# Designing a minibinder for a TnsA endonuclease domain protein

The starting design is a 64-residue minibinder that lays a strand and a helix against its target, a TnsA endonuclease C-terminal domain-containing protein from Gammaproteobacteria.

Target sequence: MKYWEEKEIPWAIITEKDFSKTVFLNIQWLYPAQSEELDQSALQNYFNLFVHAFAKNPDELITEVAQGLNVSYDLEPGEALYWLRNLLARHYFLFDLRLHYRKVTASMLTLNGHDEDAGEVKHVSG

Starting binder: HEEPMFILILRPERDKETGRPVLRVSYRIRDDVSPKQRGEIEFLIDYTTQQFRVKLEDEARRLQ

Predicted structure:
Amino acid sequence: MKYWEEKEIPWAIITEKDFSKTVFLNIQWLYPAQSEELDQSALQNYFNLFVHAFAKNPDELITEVAQGLNVSYDLEPGEALYWLRNLLARHYFLFDLRLHYRKVTASMLTLNGHDEDAGEVKHVSG
Amino acid sequence: HEEPMFILILRPERDKETGRPVLRVSYRIRDDVSPKQRGEIEFLIDYTTQQFRVKLEDEARRLQ
Repeated sequence: MKYWEEKEIPWAIITEKDFSKTVFLNIQWLYPAQSEELDQSALQNYFNLFVHAFAKNPDELITEVAQGLNVSYDLEPGEALYWLRNLLARHYFLFDLRLHYRKVTASMLTLNGHDEDAGEVKHVSG
Repeated sequence: HEEPMFILILRPERDKETGRPVLRVSYRIRDDVSPKQRGEIEFLIDYTTQQFRVKLEDEARRLQ
């Protein structure tokens, strides 16, 4: 991919044919969460919890990190995974959608400054 | 169908005033996709655009 040269910059042209079945399975899991009405304070608190937990457990699956938080904080069944799904759907964490979300480790996530200036990334997991 | 369900065009550029990397995004979704498919496609486009934007910003920072 050409990088910031002020010349004939090639366009990236992308269609649905460039995406595997796994990508669409991930989207089907994430997209419904995007329309949820959420408490922003709770969302931010869980974001901070997950950032910390991912940094401490870079080689663990993100779903297993969520289960660990669920146990550690005695949360309702599935509660930590619910918030992880919502954080992913709102782009707080990004991952390669070609890898099914159940196979993603914490170190594979990119931290995204969704609620901040898009030009600055505050944290990097792992 | 010979026509793709959607076309996404990503064009990296620089803001002439700030010199910061910016990404020009254009897309078109075929008119006959269902509302559910349209929502899923728009989510995918937004996700892909954000991933690309993060990588451009990260690479630009590394070159400074």

In the binder's first strand, L8 and L10 form backbone hydrogen bonds with target I14 and A12. Along its helix, E40, F43 and L44 meet target I27 and its neighbours, while Y47 and Q51 reach the target loop around L94. All structures and binding effects described here are computed predictions, not measurements.

## I9->T

Problem: What happens to binding when the binder carries I9->T?

Solution: Binding probably stays level. Threonine rests against target W11 as isoleucine does, suggesting that a smaller branched side chain suffices at this strand position. The starting design remains the reference, the best design so far, on which each variant is built.

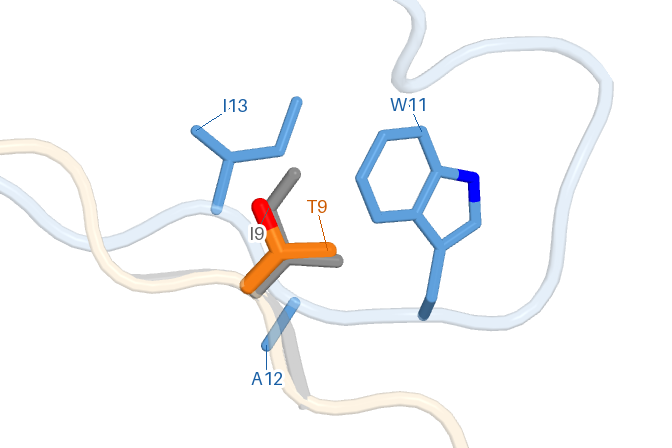
I9->T beside target W11, A12 and I13, with the old side chain gray, the new one orange and target residues blue. Throughout, dashed lines are the polar contacts of just the one model drawn; the text follows the consensus of the predictions, so the two can differ.

## M5->R and P21->F

Problem: Verdict on M5->R with P21->F?

Solution: Strongly detrimental, by prediction. Binder loop residue M5 touches target E16 and hydrogen-bonds to it through the backbone, while P21, in the second strand, has no stable target contact. The variant cannot be placed reliably, and neither replacement can be blamed alone.

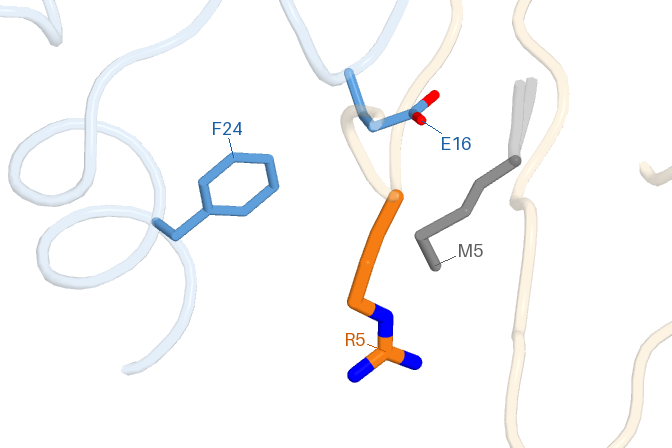
M5->R overlaid on the reference pose, near target E16 and F24.

## R11->Y and P21->I

Problem: Is the variant with R11->Y and P21->I a tighter or looser binder?

Solution: Neither; predicted affinity roughly matches the reference. Tyrosine takes over arginine's contact with target W11. Binder I21 reaches target W4, but binder L10 loses its packing against target I14, so the changes may offset each other.

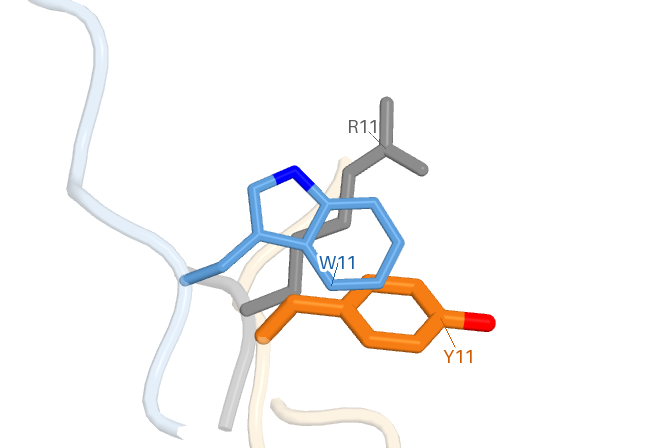
R11->Y beside target W11.

## L44->Q

Problem: How does L44->Q affect recognition of the target?

Solution: Recognition is predicted to suffer badly. Leucine on the binder helix nestles against target F19, F24 and I27, whereas the variant has no dependable pose. A polar amide probably suits this hydrophobic patch poorly.

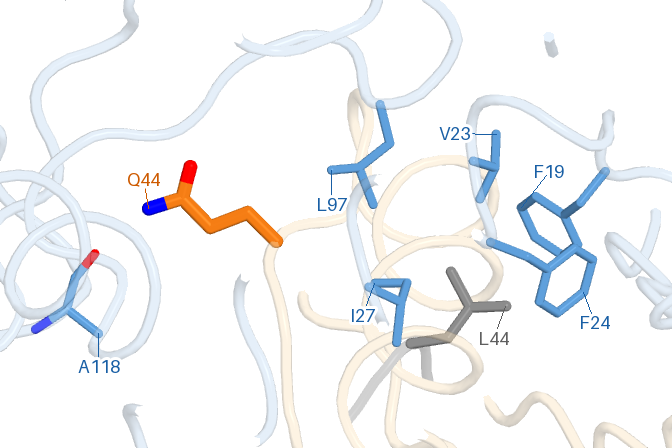
L44->Q overlaid on the reference pose, near target F19, F24 and I27.

## F43->L

Problem: Is F43->L a gain-of-affinity replacement?

Solution: Yes, predicted affinity improves. Phenylalanine on the binder helix spans target I27, L30, Y31, Q34 and A89, while leucine keeps to I27, L30 and Y31. The smaller hydrophobic side chain may fit more comfortably against the target helix. This variant becomes the reference.

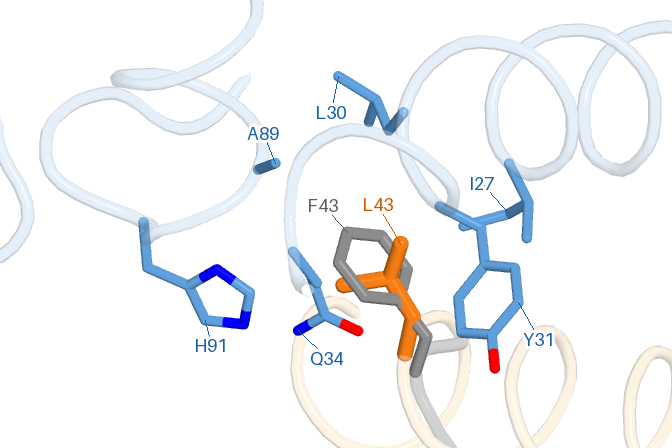
F43->L among target I27, L30, Y31, Q34 and A89.

## Q51->L and E57->R

Problem: Are Q51->L and E57->R worth making together?

Solution: Probably, yes; a gain in binding is predicted. Leucine gives up glutamine's hydrogen bond to the target F95 backbone but stays against target L94, a nonpolar partner. Where E57 has no lasting contact, arginine touches target A118 and forms a salt bridge with target D115.

Binder L23 and V25 also gain backbone hydrogen bonds to target E120 and K122, and binder P12 regains contact with target I9. The credit cannot be divided, and both helix replacements enter the reference.

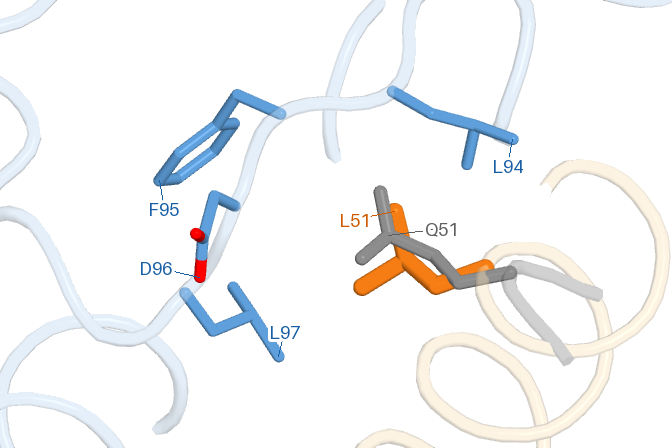
Q51->L near target L94, F95 and L97.

## V22->E and G39->V

Problem: What happens to binding with V22->E and G39->V?

Solution: Binding is predicted to deteriorate sharply. Binder V22, in the second strand, lies against target K122, and G39, in the helix, grazes target Y31. Although glutamate might attract lysine, no reliable pose emerges. A weakened strand or crowding at position 39 could be responsible.

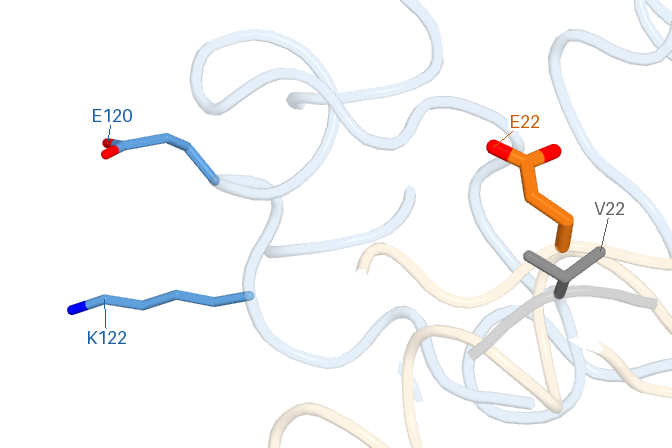
V22->E beside target E120 and K122.

## E2->K and I9->V

Problem: Verdict on E2->K with I9->V?

Solution: Neutral, by prediction. In the binder's opening loop, lysine loses glutamate's faint contact with target K17. Valine only brushes target W11, A12 and I13, so isoleucine's fuller contact with W11 appears dispensable.

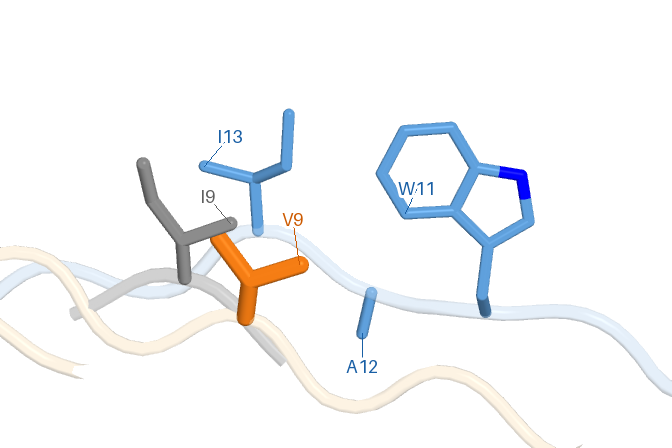
I9->V beside target W11, A12 and I13.

## L44->R

Problem: Is the L44->R variant tighter or looser than the reference?

Solution: Far looser, according to the prediction. No trustworthy pose replaces leucine's fit against target F19, F24 and I27. Burying a charge among these nonpolar residues is probably costly.

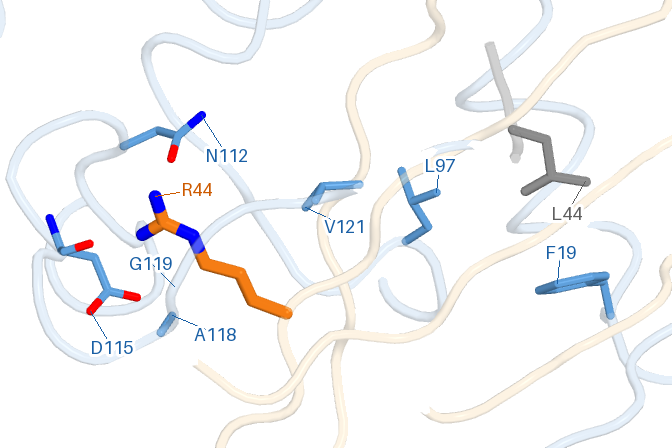
L44->R overlaid on the reference pose, near target F19, L97 and D115.

## T48->V and R53->F

Problem: How do T48->V and R53->F affect recognition?

Solution: Modelled recognition looks essentially the same. On the binder helix, T48 skims target I14 and F19, whereas valine settles against F19. Phenylalanine trades arginine's hydrogen bond to target N112 for contact with target G119, E120 and V121. Binder E2 also gains a backbone hydrogen bond to target K17, yet the added contacts bring no evident benefit.

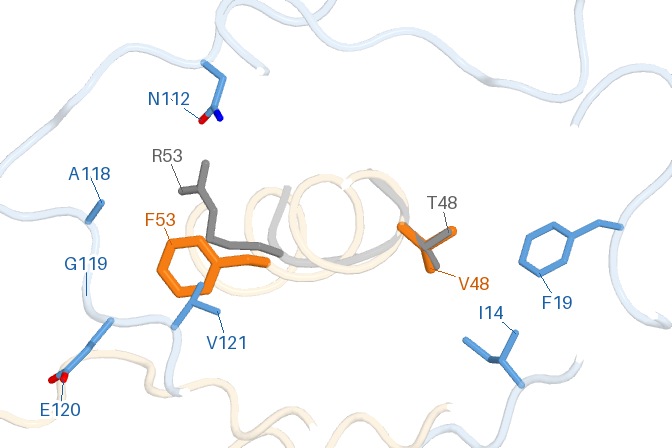
T48->V and R53->F with target I14, F19, N112 and V121.

## E3->N and E40->K

Problem: Do E3->N and E40->K raise affinity?

Solution: No, predicted affinity is about unchanged. Binder loop position 3 has no persistent target contact either way. At helix position 40, both side chains lean on target I27 and Y31, suggesting that charge matters little there.

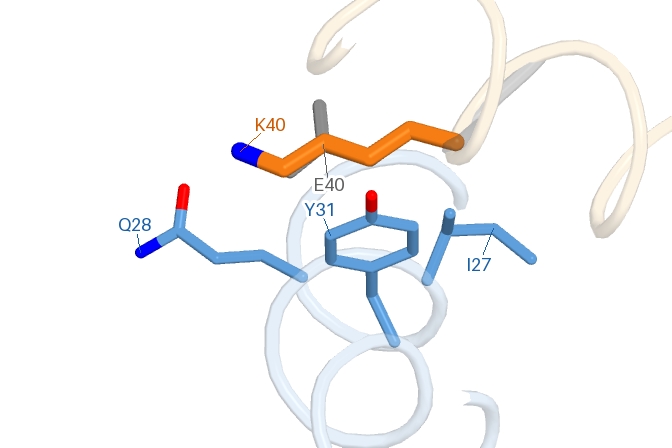
E40->K beside target I27, Q28 and Y31.

## I9->P and R57->S

Problem: Is I9->P with R57->S worth it?

Solution: Probably not; binding is predicted to fall steeply. The reference has I9 against target W11 and R57 paired with target D115, but the variant's placement is uncertain. Proline may distort the strand, and serine cannot form the salt bridge; either could contribute.

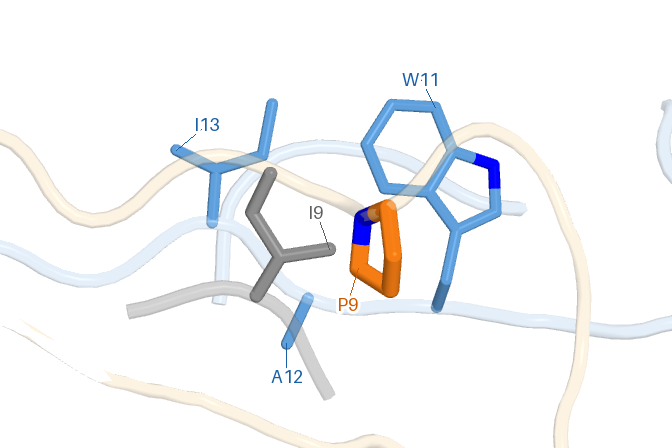
I9->P overlaid on the reference pose, near target W11, A12 and I13.

## L44->Q on the current reference

Problem: What happens to binding when L44->Q is made in a binder that now carries L43, L51 and R57?

Solution: Predicted binding again deteriorates greatly, with no convincing pose. The retained replacements apparently cannot compensate for taking leucine away from target F19, F24 and I27.

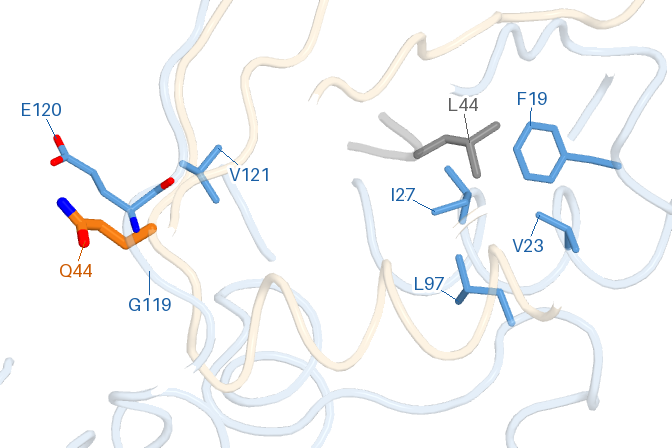
L44->Q overlaid on the reference pose, near target F19, V23 and I27.

## R11->W

Problem: Verdict on R11->W?

Solution: Predicted to be neutral. The new tryptophan lies against target W11, as arginine and tyrosine do, while binder S26 loses contact with target V124. An aromatic ring seems to offer no advantage over arginine here.

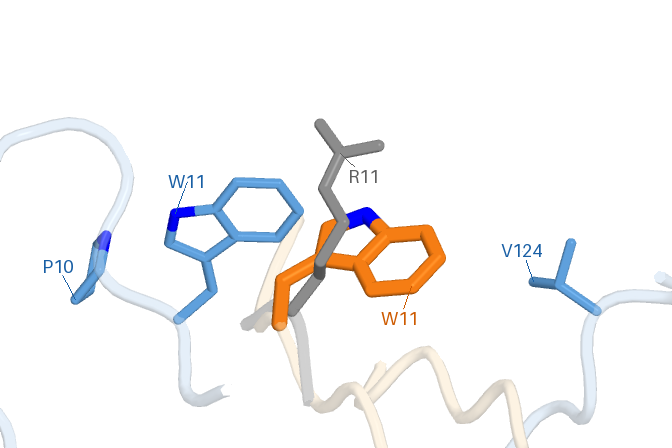
Binder R11->W near target P10, W11 and V124.

## F6->I and E40->N

Problem: Is the variant with F6->I and E40->N tighter or looser?

Solution: Looser, by prediction. In the first strand, isoleucine keeps phenylalanine's contact and backbone hydrogen bond with target E16 but loses target T15 and F19. Binder N40 still meets target I27 and Y31. The missing ring is the likelier cause, though it is never tested alone.

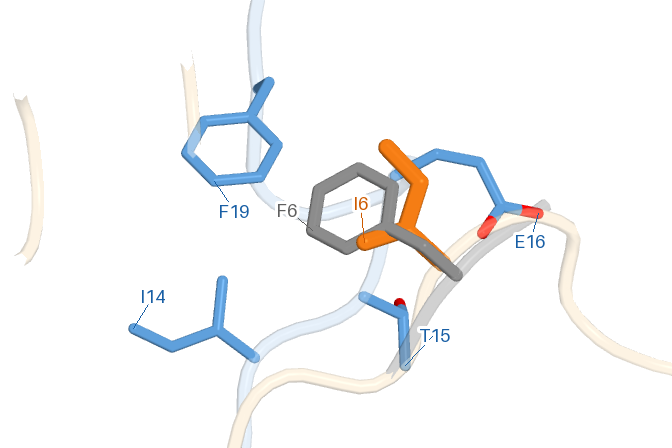
F6->I near target T15, E16 and F19.

## K36->E and Y47->T

Problem: How do K36->E and Y47->T affect recognition?

Solution: Recognition is predicted to improve. Binder position 36 just grazes target Y31 before and after. Y47 contacts target L30, H91, L94, F95 and L97 and hydrogen-bonds to the F93 backbone. Threonine keeps H91 and L97 and hydrogen-bonds to H91, while binder L51 gains contact with target F95.

A small polar residue may suit this target loop, but the two helix replacements are not tested separately. Both join the reference.

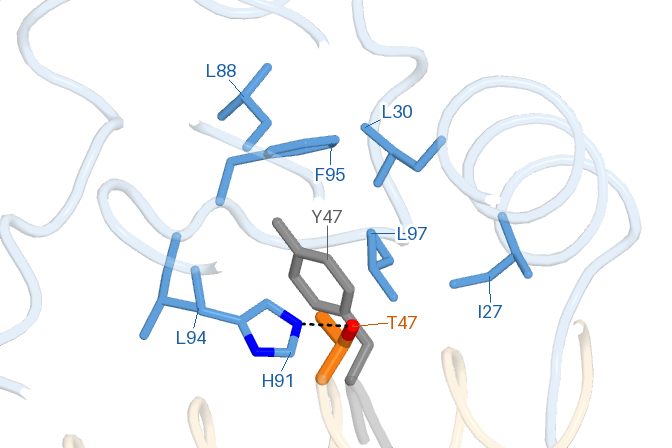
Y47->T among target H91, L94, F95 and L97.

## E36->M

Problem: Is E36->M a gain-of-affinity replacement?

Solution: No, computed affinity hardly changes. Methionine, like glutamate, only brushes target Y31, suggesting a peripheral position. Binder L51 loses its contact with target F95, and the reference stands.

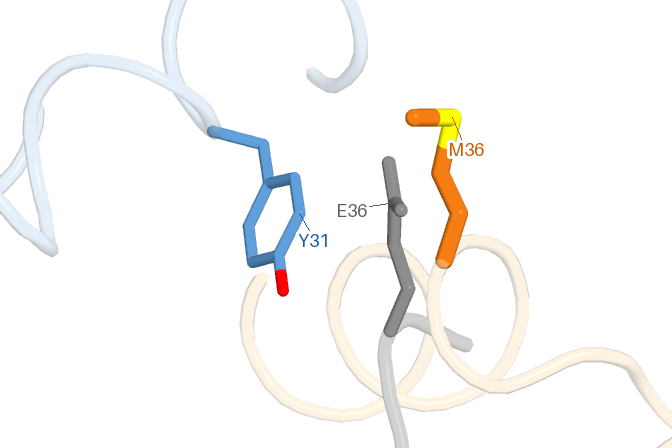
E36->M beside target Y31.

## What this target wants from a binder

The best design carries K36->E, F43->L, Y47->T, Q51->L and E57->R, and is predicted to bind far better than the starting design.

Final binder: HEEPMFILILRPERDKETGRPVLRVSYRIRDDVSPEQRGEIELLIDTTTQLFRVKLRDEARRLQ

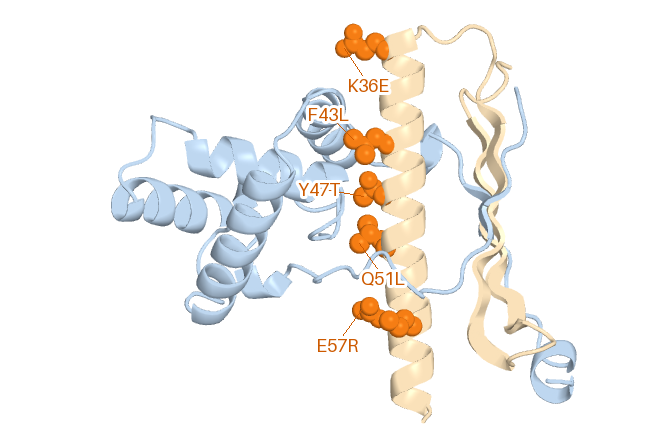
The final complex, with the target pale blue, the binder pale orange and side chains that differ from the start as orange spheres.

The predictions favor backbone pairing on two fronts: binder L8 and L10 with target I14 and A12, and binder L23 and V25 with target E120 and K122. On the binder helix, they favor leucine at 44 against target F19, F24 and I27, and leucine over phenylalanine at 43.

Paired replacements point less firmly to phenylalanine at binder position 6, threonine at 47 beside target H91, and leucine at 51 against target L94 and F95. Binder R57 is retained, although its salt bridge is not among the final contacts. Binder positions 9, 11, 36 and 40 tolerate some variety.

The predictions argue most clearly against polar or charged side chains at binder position 44. They also disfavor M5->R with P21->F, V22->E with G39->V, I9->P with R57->S and, less severely, F6->I with E40->N.